# Interface edits in a minibinder against Enhancer of rudimentary homolog

The target is Enhancer of rudimentary homolog, a small, conserved protein of bilaterian animals. The site lies mainly on its β-strands, with contributions from nearby loops and a helical segment.

Target sequence: MSHTILLVQPTKRPEGRTYTDYESVNGCMEGVCKLYEEHWKRMNPNSPSITYNISQLCDFIDDVADLSCFVYQADTQTYQPYNKDWIKEKIDMLLC

Starting binder (86 residues): NKEKKIKKKAKKEAKKLIKKVEKAKSDEEKIKAQEEYIEKMKKIESEIGKKLATLLQQALEFGKQWGYYLIDALFIIMVKNFMKNQ

The two are predicted to dock like this:
């Protein structure tokens, strides 16, 4: 399992930056999906359910001012940084 | 036994660093405290100390790219994960 740290800057305001860590890359990607789900629920509070659409999730990720993660590499005992594009690819693999 | 003592010392020094970072009034003071910790870990002259120093230098570089106020968070999380796995 690769310890993964997710950094989120929701808007251009740096005061809103947050971080969360996960025990795995897949756990982190599920966490990103949950961020989208929570955002969607706030924007659509009267809707009974959400069906995942990868295009809508990718649009959400693109609209976040900054989204990056750092994945622990056991062989080097260091972290590798990854950007939005990598995160979108991993989520696509996880959902598809 | 000897590795357990080194890990305990590294954790004790990390707690001191966290307090220094919390009291720091500028990003420059936070970075200086973190660099001092890195140098202390290099001086331990063990595989644990060397690996800690390398990891923490990486955390410092990541913080510079993202903004100095994230350096302490990255540093703390990365150190805790390393200590948990070693």

All structures and binding outcomes here are computational estimates, and none has been measured.

The starting binder meets the target through helix 3, helix 4 and the loop between them. Each mutant is made from, and compared with, the current lead, meaning the best design so far. Target residues are always identified as such, and all others belong to the binder.

## 1. Q65I/N81H

Predicted binding to the target, given Q65I/N81H, rises. In helix 4, H81 keeps the asparagine's contact with target H3 but trades a hydrogen bond to target Y79 for one to target E23, a carboxylate well suited to a histidine donor. Position 65 in helix 3 has no steady contact in either form, and K51 loses its hydrogen bond to target Q77. Neither edit can be credited alone, and both are carried forward.

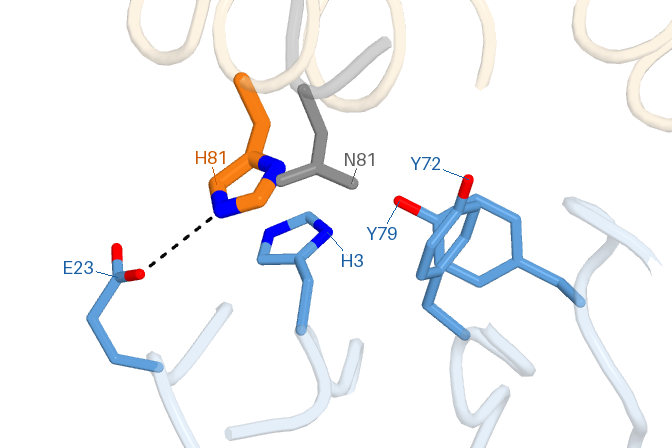
N81H is shown with the old side chain in gray, the new one in orange, and target H3, E23, Y72 and Y79 in blue. Throughout, dashed lines are the polar contacts of just the one model drawn; the discussion ignores those that don't recur across predictions.

## 2. Q58S/L74E

Q58S/L74E is predicted to make a far looser binder than the current lead and is discarded. The mutant cannot be placed reliably on the target. In the lead, Q58 in helix 3 hydrogen-bonds to the backbone of target Y79, and L74 in helix 4 rests against target I5. Serine may be too short for that bond, while glutamate would bring charge to a nonpolar contact.

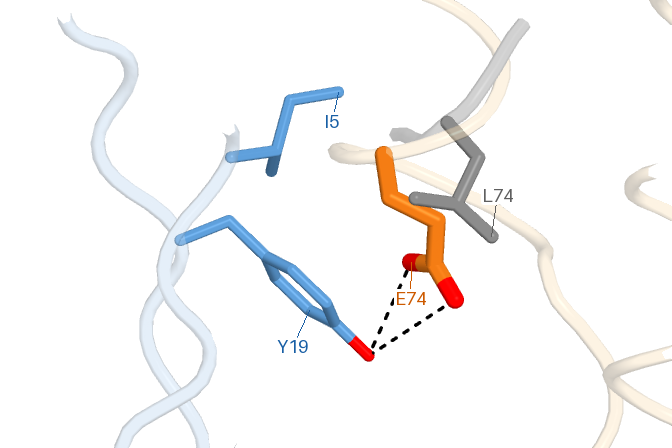
L74E is shown with target I5 and Y19.

## 3. F62Y/Y69F

With F62Y/Y69F, the modelled interaction is severely undermined, and the lead stands. Beforehand, F62 in helix 3 contacts target F70, Y79 and P81, while loop residue Y69 contacts target P14 and hydrogen-bonds to target R17. The edits add a hydroxyl at a largely nonpolar patch and remove one near polar groups. Either could be costly, but the mutant's placement is too uncertain to tell.

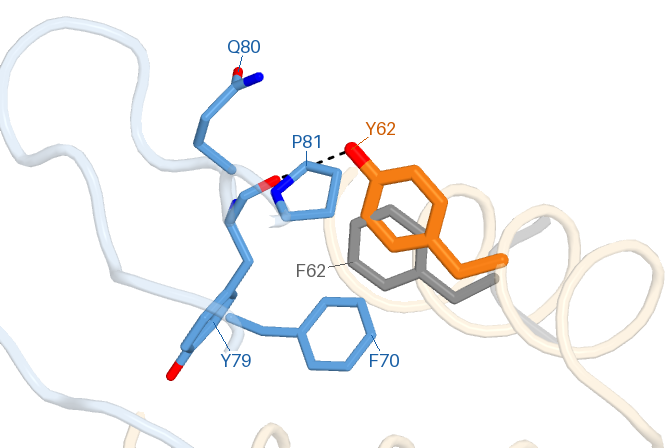
F62Y is shown with target F70, Y79, Q80 and P81.

## 4. W66A

Computed binding drops with W66A, which is not kept. W66 in helix 3 lies against target L7, F70 and P81, and its backbone hydrogen-bonds to target R17. No dependable arrangement emerges for the mutant, plausibly because a methyl group cannot cover the hydrophobic surface that the indole does.

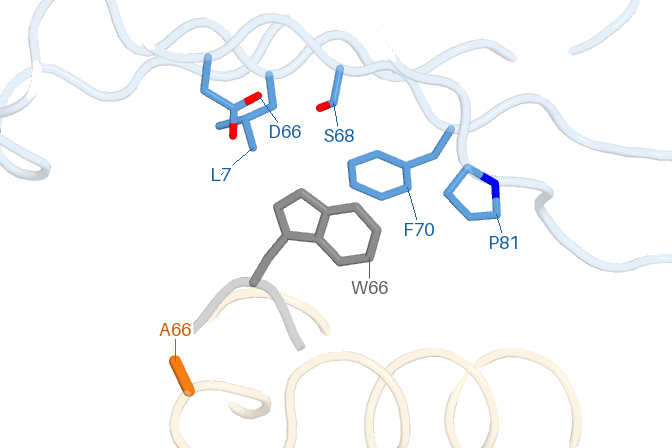
W66A, laid onto the earlier design's pose, is shown with target L7, D66, S68, F70 and P81.

## 5. L55S/I77V

L55S/I77V is expected to loosen binding relative to the current lead, which is retained. L55 in helix 3 originally meets target Y79, and I77 in helix 4 meets target I5 and D21. Both edits remove nonpolar surface, a possible cause, although the mutant's contacts cannot be assigned with confidence.

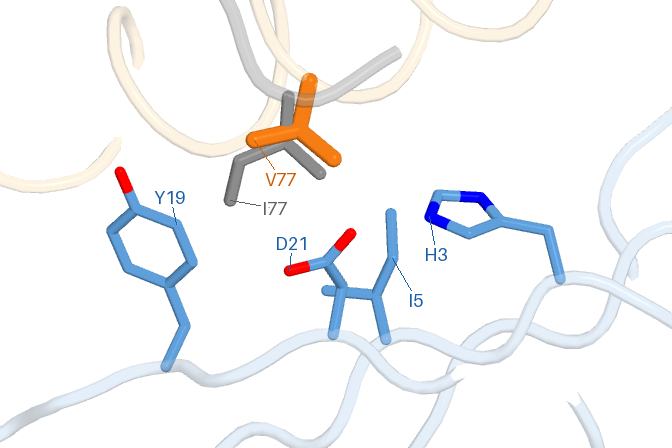
I77V is shown with target H3, I5, Y19 and D21.

## 6. T54N/F62I

Due to T54N/F62I, the predicted interaction is reinforced. In helix 3, position 54 shifts from grazing target T78 to grazing target Q77, and I62 retains only the contact with target F70. Elsewhere, Q58 gains a hydrogen bond to the backbone of target Q77, Y69 gains one to target D66, and L70 reaches target F70, while K51, Q58 and W66 lose some packing. The smaller residue at 62 may let the binder settle differently, but its effect is not isolated. Both edits join the lead.

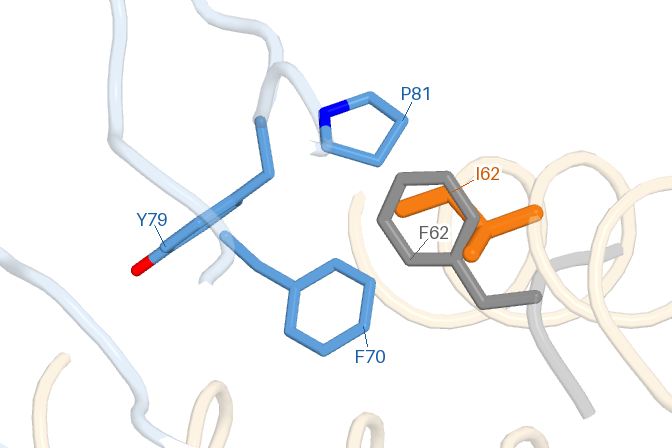
F62I is shown with target F70, Y79 and P81.

## 7. A10V/Y69P

Modelled binding, given A10V/Y69P, drops, so the lead is unchanged. Position 10 in helix 1 has no steady target contact either way. P69 loses the tyrosine's contact with target R17 and hydrogen bond to target D66, and Q58, L70 and H81 also give up interactions. Proline restricts the backbone and lacks an amide hydrogen, which may distort the loop.

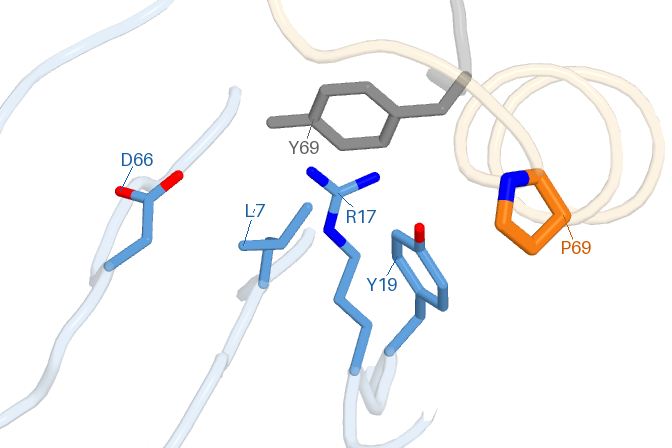
Y69P is shown with target L7, R17, Y19 and D66.

## 8. L70G

L70G is predicted to make a tighter binder and is carried forward. The loop leucine lay against target F70, whereas glycine only brushes target Y19. Y69 loses its packing against target R17 and its bond to target D66, and A73 leaves target Y19. In exchange, W66 gains contact with target L7, a hydrogen bond to target S68 and a backbone hydrogen bond to target R17. Glycine's small size and flexibility may let the tryptophan seat more fully.

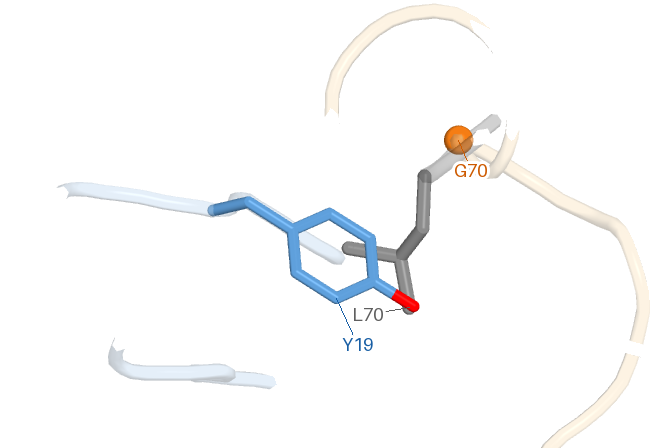
L70G is shown beside target Y19, with the old binder laid onto the new pose.

## 9. G67A

Due to G67A, the computed interaction is strongly undermined, and glycine stays. The backbone hydrogen bond from this loop position to target R17 disappears, as does that from W66. Q58 also loses its bonds to the backbone of target Q77 and Y79, although A73 regains target Y19. Such wide effects from one methyl group suggest that the loop needs a conformation or close approach that alanine disfavors.

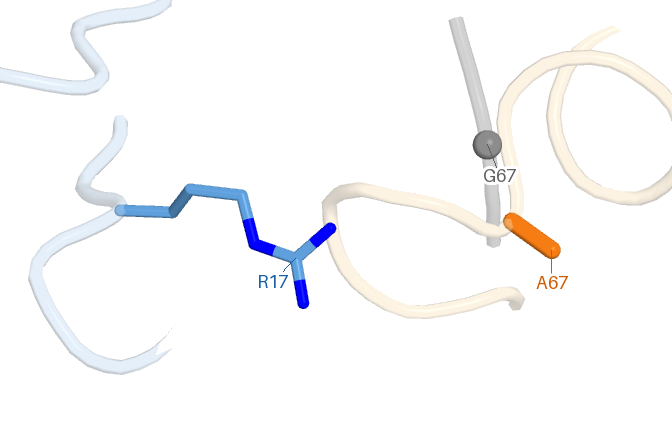
G67A is shown with target R17.

## 10. I77V

Predicted binding drops sharply with I77V alone, and the edit is rejected. Valine still meets target I5 and D21 but no longer reaches target Y19. W66 loses its interactions with target S68 and P81, and Q58 its bond to target Q77, while new contacts join L55 to target Y72 and W66 to target D66. Isoleucine's extra carbon appears to help position the whole binder on the strands.

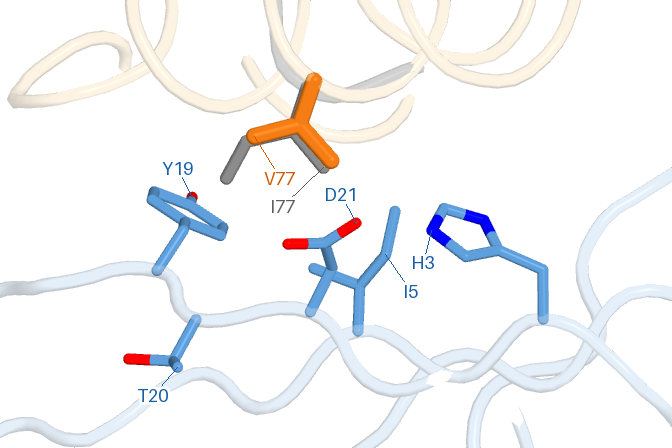
I77V is shown with target H3, I5, Y19, T20 and D21.

## 11. Y69R/H81Q

Y69R/H81Q is expected to give a looser binder than the current lead and is set aside. R69 preserves the tyrosine's contacts with target P14 and E15 and its backbone bond to target R17, and Q81 still meets target H3. Q58 loses its bond to target Q77, but the gains include a salt bridge from K84 to target E23, so the contacts do not clearly explain the result. One possibility is charge repulsion, since R69 now lies against target R17.

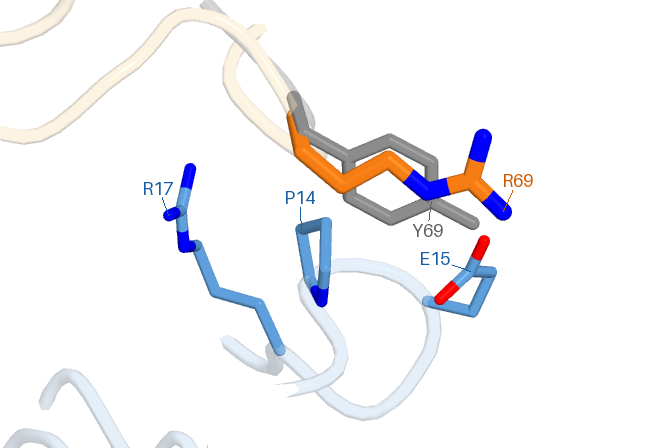
Y69R is shown with target P14, E15 and R17.

## 12. N1S/I38T

With N1S/I38T, the modelled interaction is reinforced, and this mutant becomes the lead. Neither the N-terminal residue nor position 38 in helix 2 steadily touches the target, before or after. The contacts offer no explanation for the gain.

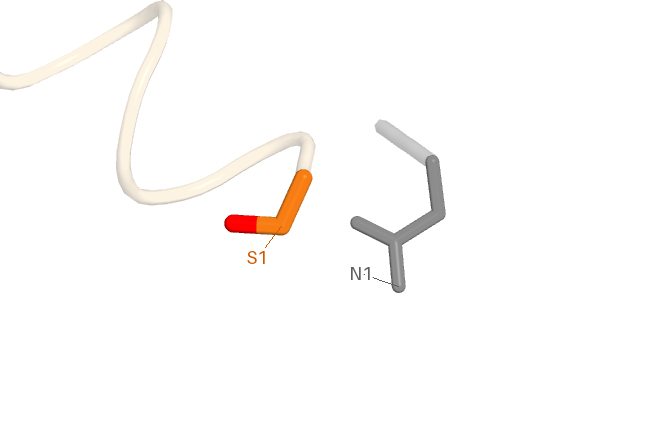
N1S is shown with the old binder laid onto the new pose and no target residue near enough to draw.

## 13. S46G/Q58R

Computed binding, given S46G/Q58R, drops, and neither edit is kept. R58 maintains the hydrogen bond to the backbone of target Y79 but loses that to target Q77, and its packing moves from target T78 to target Y79. Glutamine's amide, which both donates and accepts hydrogen bonds, may suit this backbone better. Position 46 has no steady target contact in either form, although glycine there could destabilize helix 3.

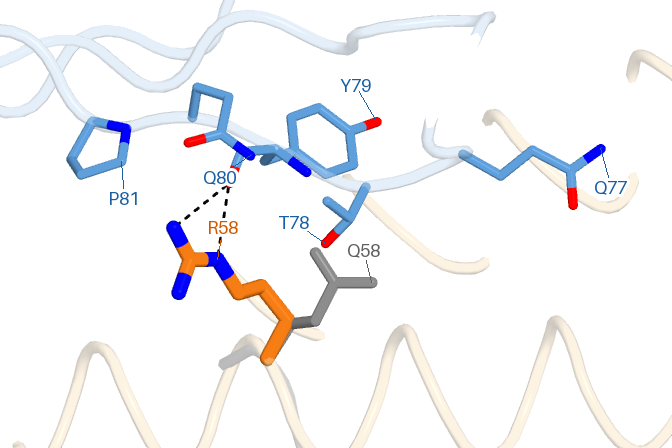
Q58R is shown with target Q77, T78, Y79, Q80 and P81.

## 14. Y69F

Y69F alone is predicted to make a far looser binder, so tyrosine remains. F69 still touches target R17 but leaves target P14 and E15, and its backbone hydrogen bond switches from target R17 to target Y19. G67 also loses its bond to target R17. The hydroxyl has no steady hydrogen bond to the target in the current lead, but its polarity may help orient the ring and loop.

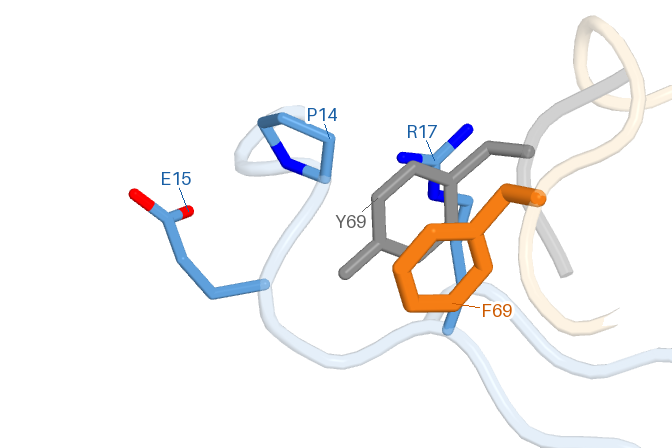
Y69F is shown with target P14, E15 and R17.

## 15. G49A/L55Q

Due to G49A/L55Q, the predicted interaction is greatly undermined, and the lead holds. In helix 3, position 49 remains without steady contact, while Q55 meets target Y72 in place of leucine's light touch on target Y79. K51 gains contact with target Q77 as Q58 loses its bond there. The polar glutamine may shift the helix, or alanine may strain the fold, and the two cannot be separated.

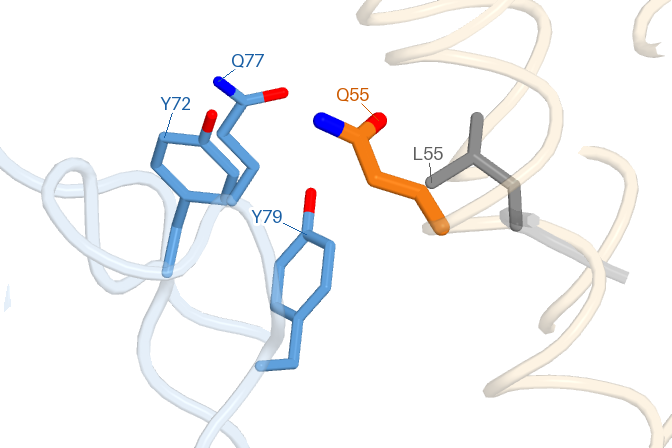
L55Q is shown with target Y72, Q77 and Y79.

## 16. M78Y

Modelled binding falls steeply with M78Y, which is not adopted. M78 in helix 4 fits against target I5 and Y79, whereas the mutant has no reliable bound position. A bulky, rigid ring probably cannot adapt to the space that flexible methionine occupies.

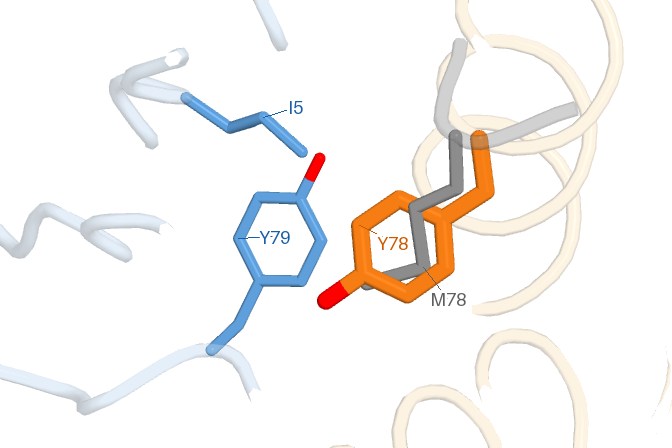
M78Y is shown with target I5 and Y79.

## The resulting design and the target's preferences

The best design is mutant 12, which carries N1S/I38T/T54N/F62I/Q65I/L70G/N81H. Its interface is modelled with confidence, and it is predicted to bind far better than the starting design.

Final sequence: SKEKKIKKKAKKEAKKLIKKVEKAKSDEEKIKAQEEYTEKMKKIESEIGKKLANLLQQALEIGKIWGYYGIDALFIIMVKHFMKNQ

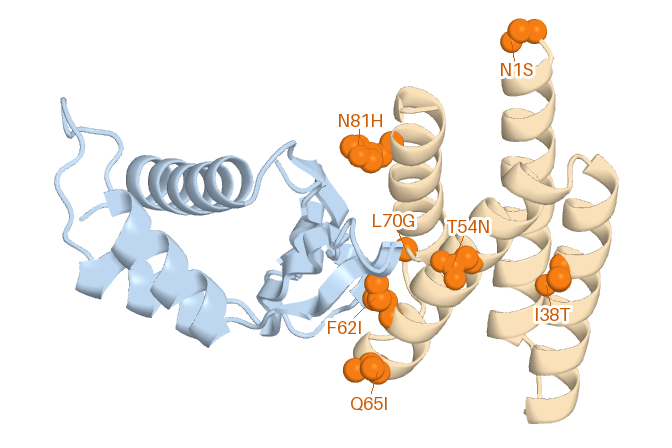
The final complex is shown with the target in pale blue, the binder in pale orange and the side chains that differ from the start as orange spheres.

The predictions favor closely fitted hydrophobic side chains over the target's strands. W66 covers target L7, F70 and P81 and hydrogen-bonds to target S68, with I62 also against target F70. L74, I77 and M78 gather around target I5 and extend to target Y19 and Y79. Size matters in both directions, since W66A, I77V and M78Y each weaken predicted binding on their own.

Around this core, the predictions favor glutamine at 58 for the backbone of target Q77 and Y79, and a loop with glycine at 67 and 70 and tyrosine at 69, an arrangement that offers backbone hydrogen bonds to target R17. At the rim, H81 meets target H3 and K84 pairs with target E23. In the loop, the clearest edits to avoid are G67A and Y69F. On the weaker evidence of paired edits, the predictions also disfavor polar residues at 55, serine or arginine at 58, tyrosine at 62, proline or arginine at 69, and a negative charge at 74.